A phenylalanine on a loop of 7,8-dihydroneopterin aldolase from Actinomycetes offers a greasy foothold to a nanobody. It lies at one side of our target site, which also takes in a helix and the proline-rich loop after it. Every structure and binding effect here is inferred by computation, and none is observed.

Target: MDKIILTGISAVGFHGVHDFERKNGQSFSVDVEIGLDLSKAGKNDELNQTIDYSLVVGMVINILTGPPVNLIEKVAELISEDILKNFMQAKSVSVVIHKPEAPVGAQILDVAVRIERVR

Starting nanobody: QVQLQESGGGLVEAGGSLRLSCLGSGLITRYDAVGWFRQAPGKEREFVASIDRNGLYTNYADSVKGRFTISRDNAKNTVYLQMSSLKPEDTAVYYCAGIGGRRGAVWGQGTQVTVSS

Predicted starting complex, target first:
Amino acid sequence: MDKIILTGISAVGFHGVHDFERKNGQSFSVDVEIGLDLSKAGKNDELNQTIDYSLVVGMVINILTGPPVNLIEKVAELISEDILKNFMQAKSVSVVIHKPEAPVGAQILDVAVRIERVR
Amino acid sequence: QVQLQESGGGLVEAGGSLRLSCLGSGLITRYDAVGWFRQAPGKEREFVASIDRNGLYTNYADSVKGRFTISRDNAKNTVYLQMSSLKPEDTAVYYCAGIGGRRGAVWGQGTQVTVSS
């Protein structure tokens, strides 16, 4: 299945269970893959036959900078739900959210969650 | 050096209205979003509302939906919080936050809102 791939969509957010996360914020990044048939858009050069990826970026940033939630799993779920709700052409969505500053009590390079949802 | 300045707080009777303003010394369009947060005495700072750079997305805490409206005027470099049907539990220091652009958030100094019964 063809895919639109967006890598490293980044913003500051307040998601997390700890008070200092809710007060200070931290950087999150998101990778999105959207499954759809791109053959018609590629043949015809028509925007309405694909998904405008600039709108997807805006949607992701809005969720990252928006109301805090506890779990990055929930952030990923909100992103996937919004993509499938707003872009009927999307057949599937894969979301990876990265929380490299997660307070896990050890030296670690990244904490990430990947979810996949299909229509 | 203050980058965001809140104004418009004060004392108001329950059921009343106030409009808060957040004026940036630099362009507020540099942030991905501007938000309002509040902190009552002895409580954690909580999210109230946010608006994205272009005004396409607005978000509200459940406790204020239908009563508060966030807006922005980029020509005046200002974000507003219109508060209506105010309740004593809305009493707090209200902070404006510039979200994005740099690590963490940029906070204003806060403006007190006191709602009396």

Numbering runs sequentially along each chain, with no antibody scheme. All mutations are in the nanobody, and each is made on the current lead, the best design so far.

## Mutant 1: D32N

Problem: D32, in CDR1, rests against target I61. Does D32N compromise predicted binding?

Solution: No, it roughly matches the start, which remains the lead. Asparagine still touches I61, and binder R45 gains a hydrogen bond to the backbone of target K23. The charge at 32 seems to matter little.

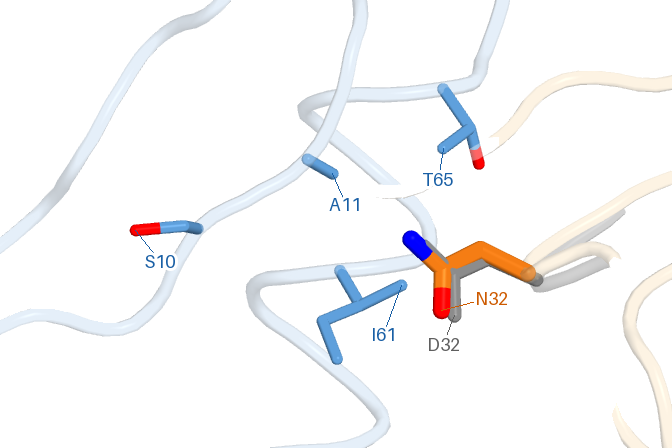
D32N near target S10, A11, I61 and T65, with the old side chain gray, the new one orange and the target's residues blue. Here and below, any dashes link polar atoms that lie close in one sampled model; only those that persist from model to model count as bonds in the text.

## Mutant 2: Y57F

Problem: Y57, in CDR2, lies on the target helix at G58, M59 and N62. Would you keep Y57F or drop it?

Solution: Drop it; predicted binding suffers. Phenylalanine covers the same residues, though elsewhere binder E44 leaves target D19 and binder N59 gains a hydrogen bond to the backbone of target N62. Tyrosine's hydroxyl probably contributes something.

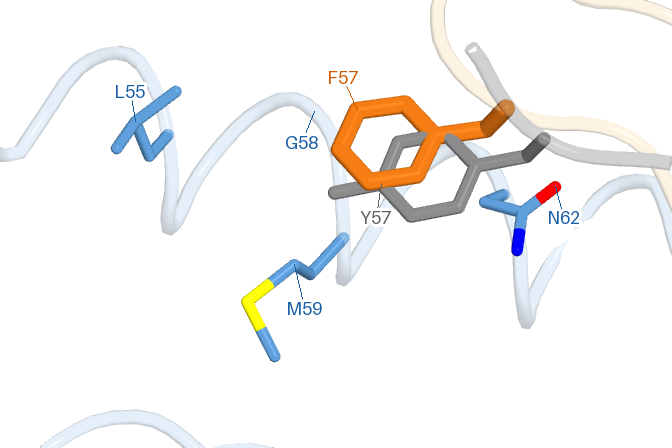
Y57F with target L55, G58, M59 and N62.

## Mutant 3: Y57E

Problem: Y57E replaces that ring on the helix with a negative charge. Is it predicted to strengthen or weaken binding?

Solution: To weaken it greatly, with no reliable pose emerging. Glutamate is probably a poor cover for the nonpolar surface of target G58 and M59.

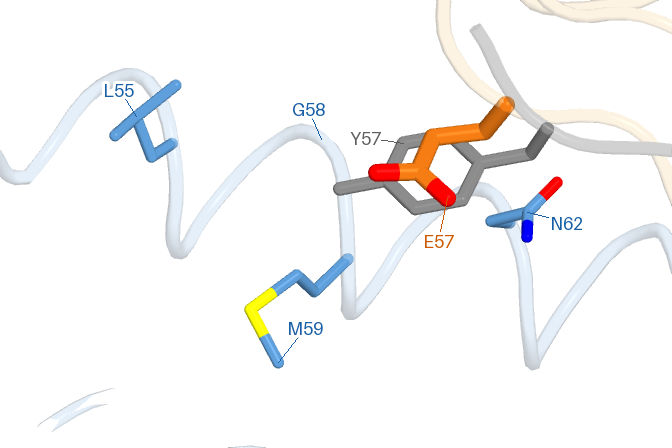
Y57E with target L55, G58, M59 and N62.

## Mutant 4: G101A

Problem: G101, in CDR3, has no lasting contact with the target. Does G101A make a better predicted binder?

Solution: Yes, and it becomes the current lead. Alanine makes no lasting contact either. Binder R45 bonds to the backbone of target K23, but that also happens with D32N, to no benefit. The contacts leave the gain unexplained; perhaps alanine steadies the loop.

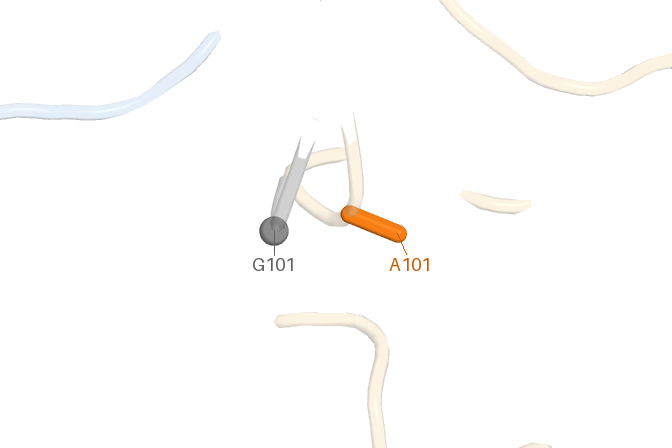
G101A, with no target residue close enough to draw.

## Mutant 5: I99F

Problem: I99, in CDR3, nestles against target V12, F14 and T65. Does I99F hurt predicted binding?

Solution: Yes, badly, and the model cannot place the nanobody with confidence. A broad, rigid ring may not fit this space.

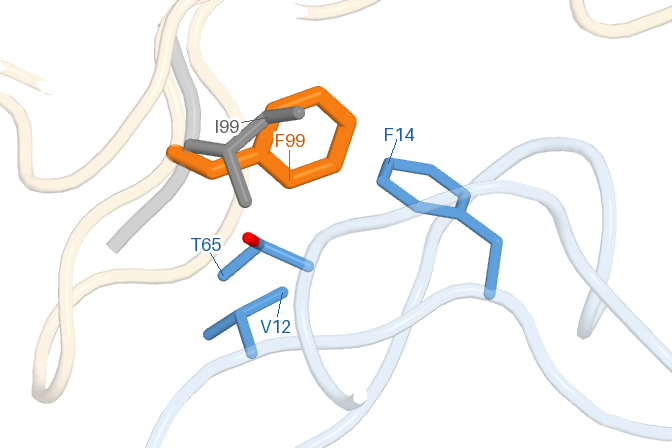
I99F laid onto the earlier design's pose, with target V12, F14 and T65.

## Mutant 6: Y57V

Problem: Y57V puts a small hydrophobic side chain where tyrosine covers target G58, M59 and N62. Keep it or drop it?

Solution: Drop it; predicted binding falls sharply and the pose is uncertain. Being greasy is apparently not enough without the ring's reach and flat face.

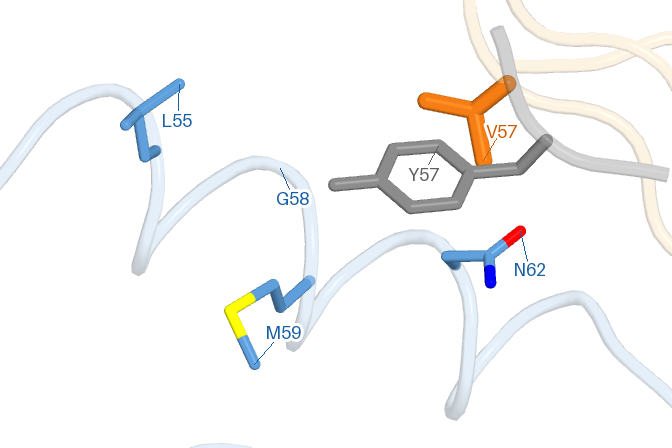
Y57V with target L55, G58, M59 and N62.

## Mutant 7: Y57W

Problem: Y57W offers the same stretch of helix a larger ring. Should we expect stronger or weaker binding?

Solution: Weaker. Tryptophan retains the contacts with target G58, M59 and N62, and fares better than valine or glutamate. An aromatic ring seems to preserve the pose, with tyrosine the best fit.

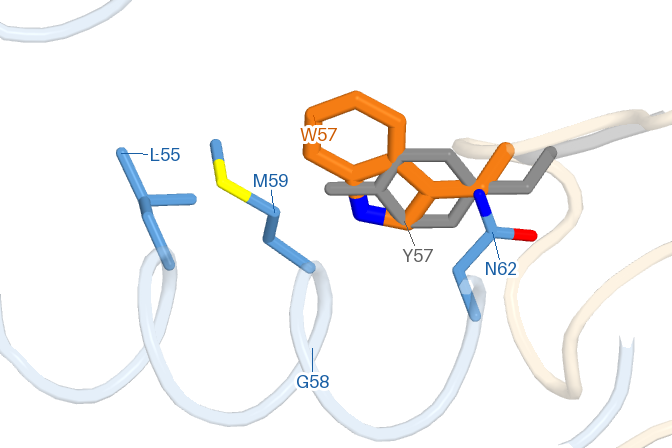
Y57W with target L55, G58, M59 and N62.

## Mutant 8: D52I

Problem: D52, in CDR2, has no steady partner on the target. Is D52I predicted to outdo the current lead?

Solution: Yes, and it takes over, carrying G101A along. Isoleucine settles against target G58, I61 and N62. Binder Y57 now hydrogen-bonds to the backbone of target L55, while binder N59 bonds to the backbone of target N62 and touches G66. Binder E44 loses contact with target D19. Replacing an idle charge with nonpolar packing likely seats CDR2 more snugly.

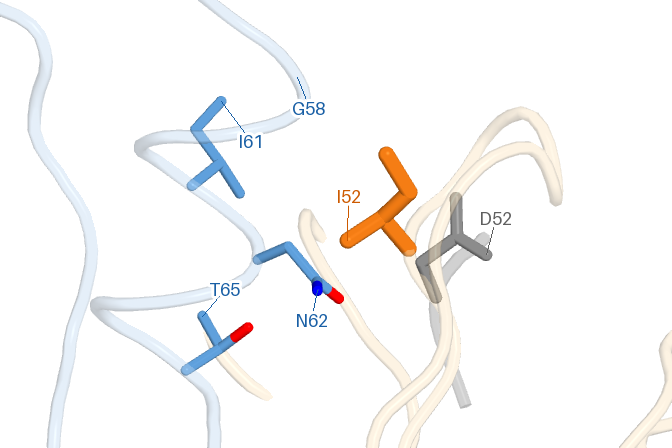
D52I with target G58, I61, N62 and T65.

## Mutant 9: S50R

Problem: S50, in CDR2, only grazes target T65 and G66. Does S50R compromise predicted binding?

Solution: Yes, severely. Arginine hydrogen-bonds to the side chains and backbones of target N62 and T65 and presses on G66, yet these contacts do not pay off. Burying a bulky charge in a serine-sized space may cost more than they return.

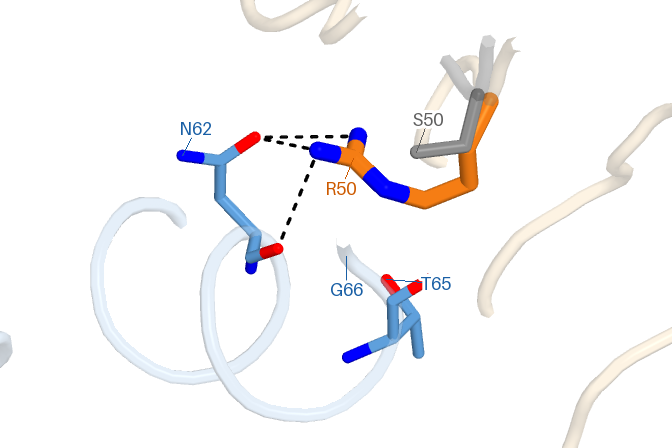
S50R with target N62, T65 and G66.

## Mutant 10: Y57T

Problem: Y57 now bonds to the backbone of target L55 as well as covering G58, M59 and N62. Would you keep Y57T?

Solution: No; predicted binding is far worse. Threonine touches only N62, and binder I52 loses target G58 and I61. A hydroxyl on a short side chain seems no substitute for one on a ring.

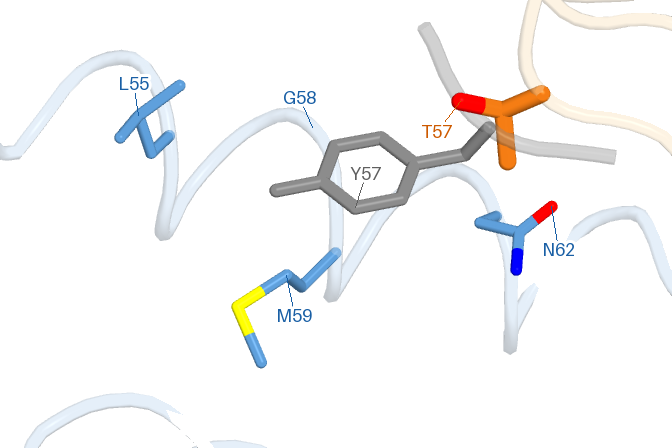
Y57T with target L55, G58, M59 and N62.

## Mutant 11: A33P

Problem: A33, in CDR1, sits against target T65. Is A33P predicted to strengthen or weaken binding?

Solution: To weaken it drastically, leaving no dependable pose. Proline restricts the backbone and removes its amide hydrogen, which may distort the end of CDR1.

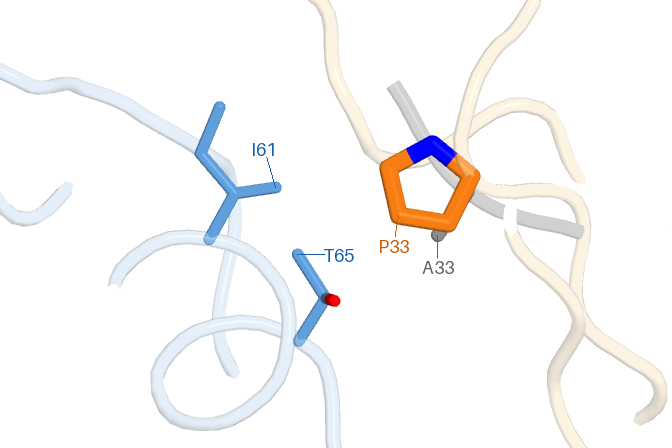
A33P with target I61 and T65.

## Mutant 12: I99M

Problem: I99M puts an unbranched side chain where isoleucine meets target V12, F14 and T65. Is this the better predicted binder?

Solution: Yes, and it joins G101A and D52I in the current lead. Methionine keeps F14 and T65 but gives up V12. Binder S50 gains a hydrogen bond to the backbone of target T65, and binder A105 meets target F14 and pairs backbone to backbone with N24. Methionine's flexibility may let the neighbors settle in a way that isoleucine and phenylalanine do not.

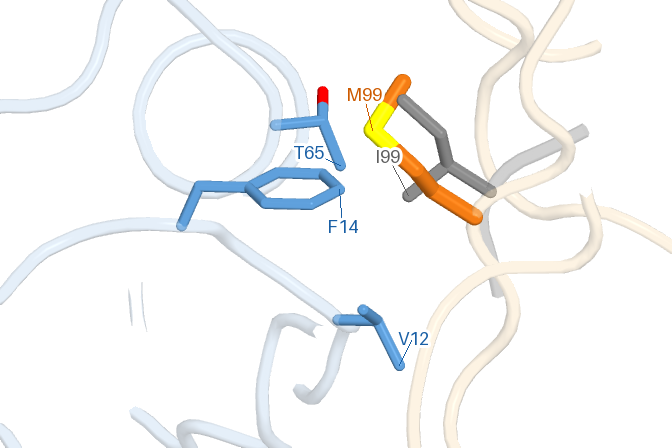
I99M with target V12, F14 and T65.

## Mutant 13: Y57T with M99 present

Problem: In the new lead, Y57 still contacts target L55, G58, M59 and N62. Does Y57T harm predicted binding here?

Solution: Yes, again by a wide margin. Threonine reaches only N62, and the backbone of binder T58 loses a hydrogen bond to that residue. M99 apparently cannot make up for the missing ring.

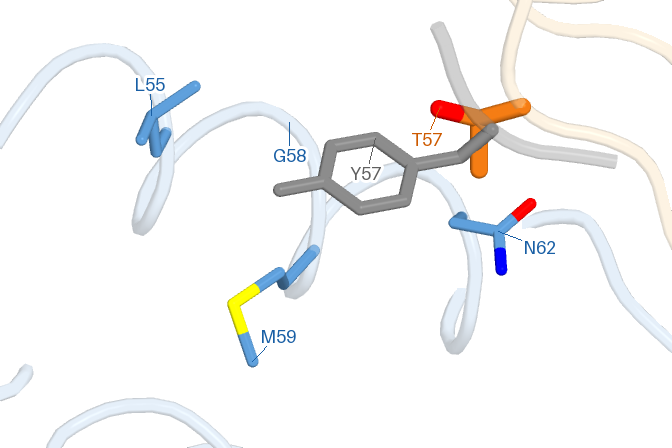
Y57T with target L55, G58, M59 and N62.

## Mutant 14: L56E

Problem: L56, in CDR2, just brushes target L55. Is L56E one to keep or drop?

Solution: Drop it; predicted binding declines. Glutamate brushes L55 too, but the bond from binder T58 to target N62 disappears. A negative charge may sit poorly beside leucine, even at the rim.

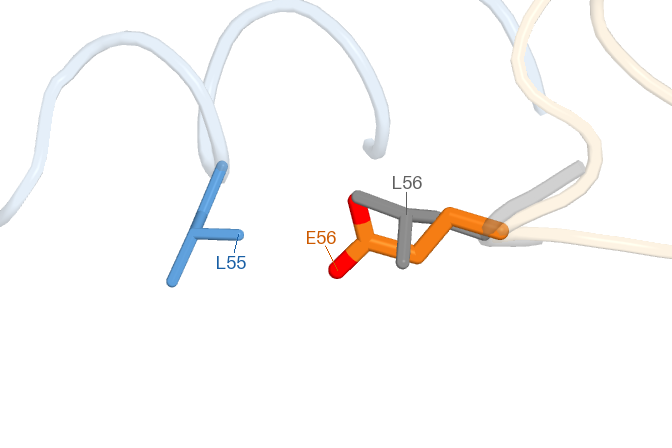
L56E with target L55.

## Mutant 15: G104P

Problem: G104, in CDR3, skims target V12, N24 and G25. Is G104P expected to tighten or loosen binding?

Solution: Neither, so the lead stands. Proline has no steady contact, and binder A105 loses target F14 and N24, while binder T58 loses its bond to target N62. In exchange, binder D32 touches target I61, and binder R103 leans on target E101 and bonds through its backbone to S27. The gains and losses appear to cancel.

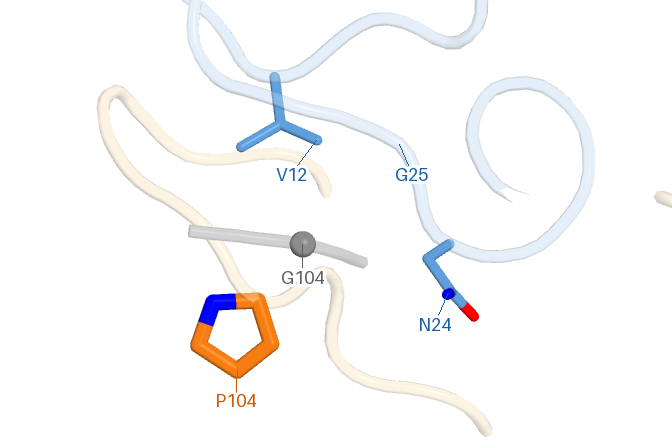
G104P with target V12, N24 and G25.

## Mutant 16: I52T

Problem: I52 fits against target G58, I61 and N62. Does I52T give a better predicted binder than the current lead?

Solution: No, a poorer one. Threonine retains only N62, and binder T58 loses its bond to that residue. As the earlier aspartate also suggests, this spot seems to favor a larger, nonpolar side chain.

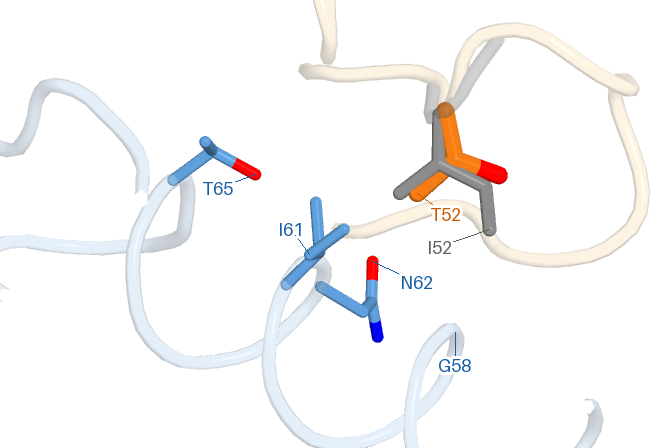
I52T with target G58, I61, N62 and T65.

## Mutant 17: L56I

Problem: L56I shifts the branch of the side chain that brushes target L55. Does it compromise predicted binding?

Solution: No, it is on par, and the lead is unchanged. Isoleucine makes the same glancing contact, so exact shape probably matters little here if the side chain stays nonpolar.

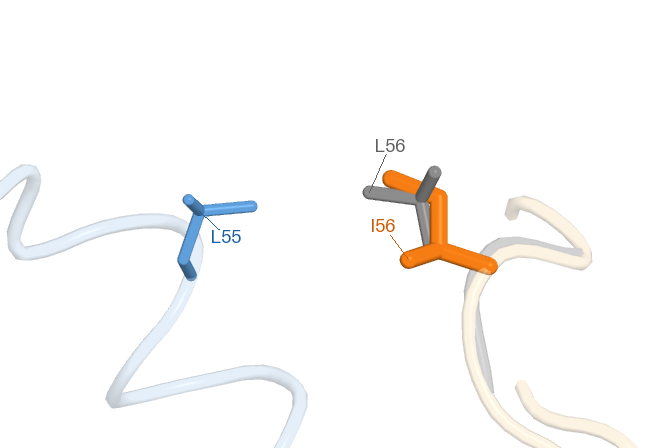
L56I with target L55.

## What this target wants

The best design combines D52I, I99M and G101A. It has a confidently modelled interface and is predicted to bind far better than the start.

Final nanobody: QVQLQESGGGLVEAGGSLRLSCLGSGLITRYDAVGWFRQAPGKEREFVASIIRNGLYTNYADSVKGRFTISRDNAKNTVYLQMSSLKPEDTAVYYCAGMGARRGAVWGQGTQVTVSS

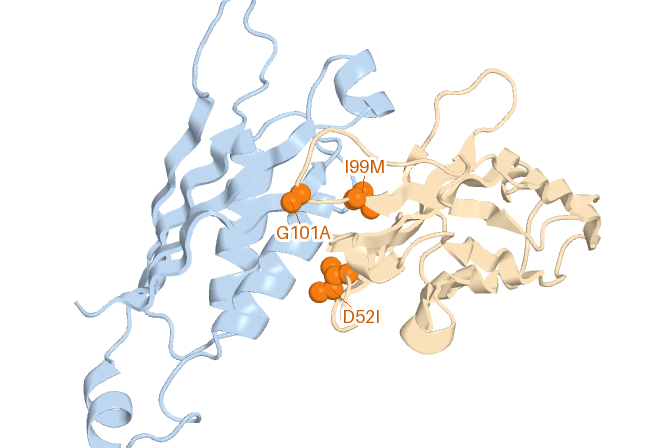
The final complex, with the target pale blue, the binder pale orange and the side chains that differ from the start as orange spheres.

On the target helix, the predictions favor tyrosine at binder position 57, spanning G58, M59 and N62 and reaching the backbone of L55. They also favor hydrophobic isoleucine at 52, against target I61. Binder T58 and N59 add hydrogen bonds to target N62, while the small A33 and S50 fit against target T65.

Around target F14, they favor flexible methionine at binder position 99, alongside F37, A105 and W107. Alanine is preferred to glycine at binder position 101, despite making no steady contact. Binder F47 covers target G66, P67 and P68, and binder R103 forms a salt bridge with target E101, though no mutant tests either.

The predictions argue against replacing binder Y57, especially with anything non-aromatic. They also disfavor phenylalanine at 99, arginine at 50, proline at 33, glutamate at 56 and short polar side chains at 52. Overall, they reward snug nonpolar packing, and extra hydrogen bonds are no guarantee of a gain.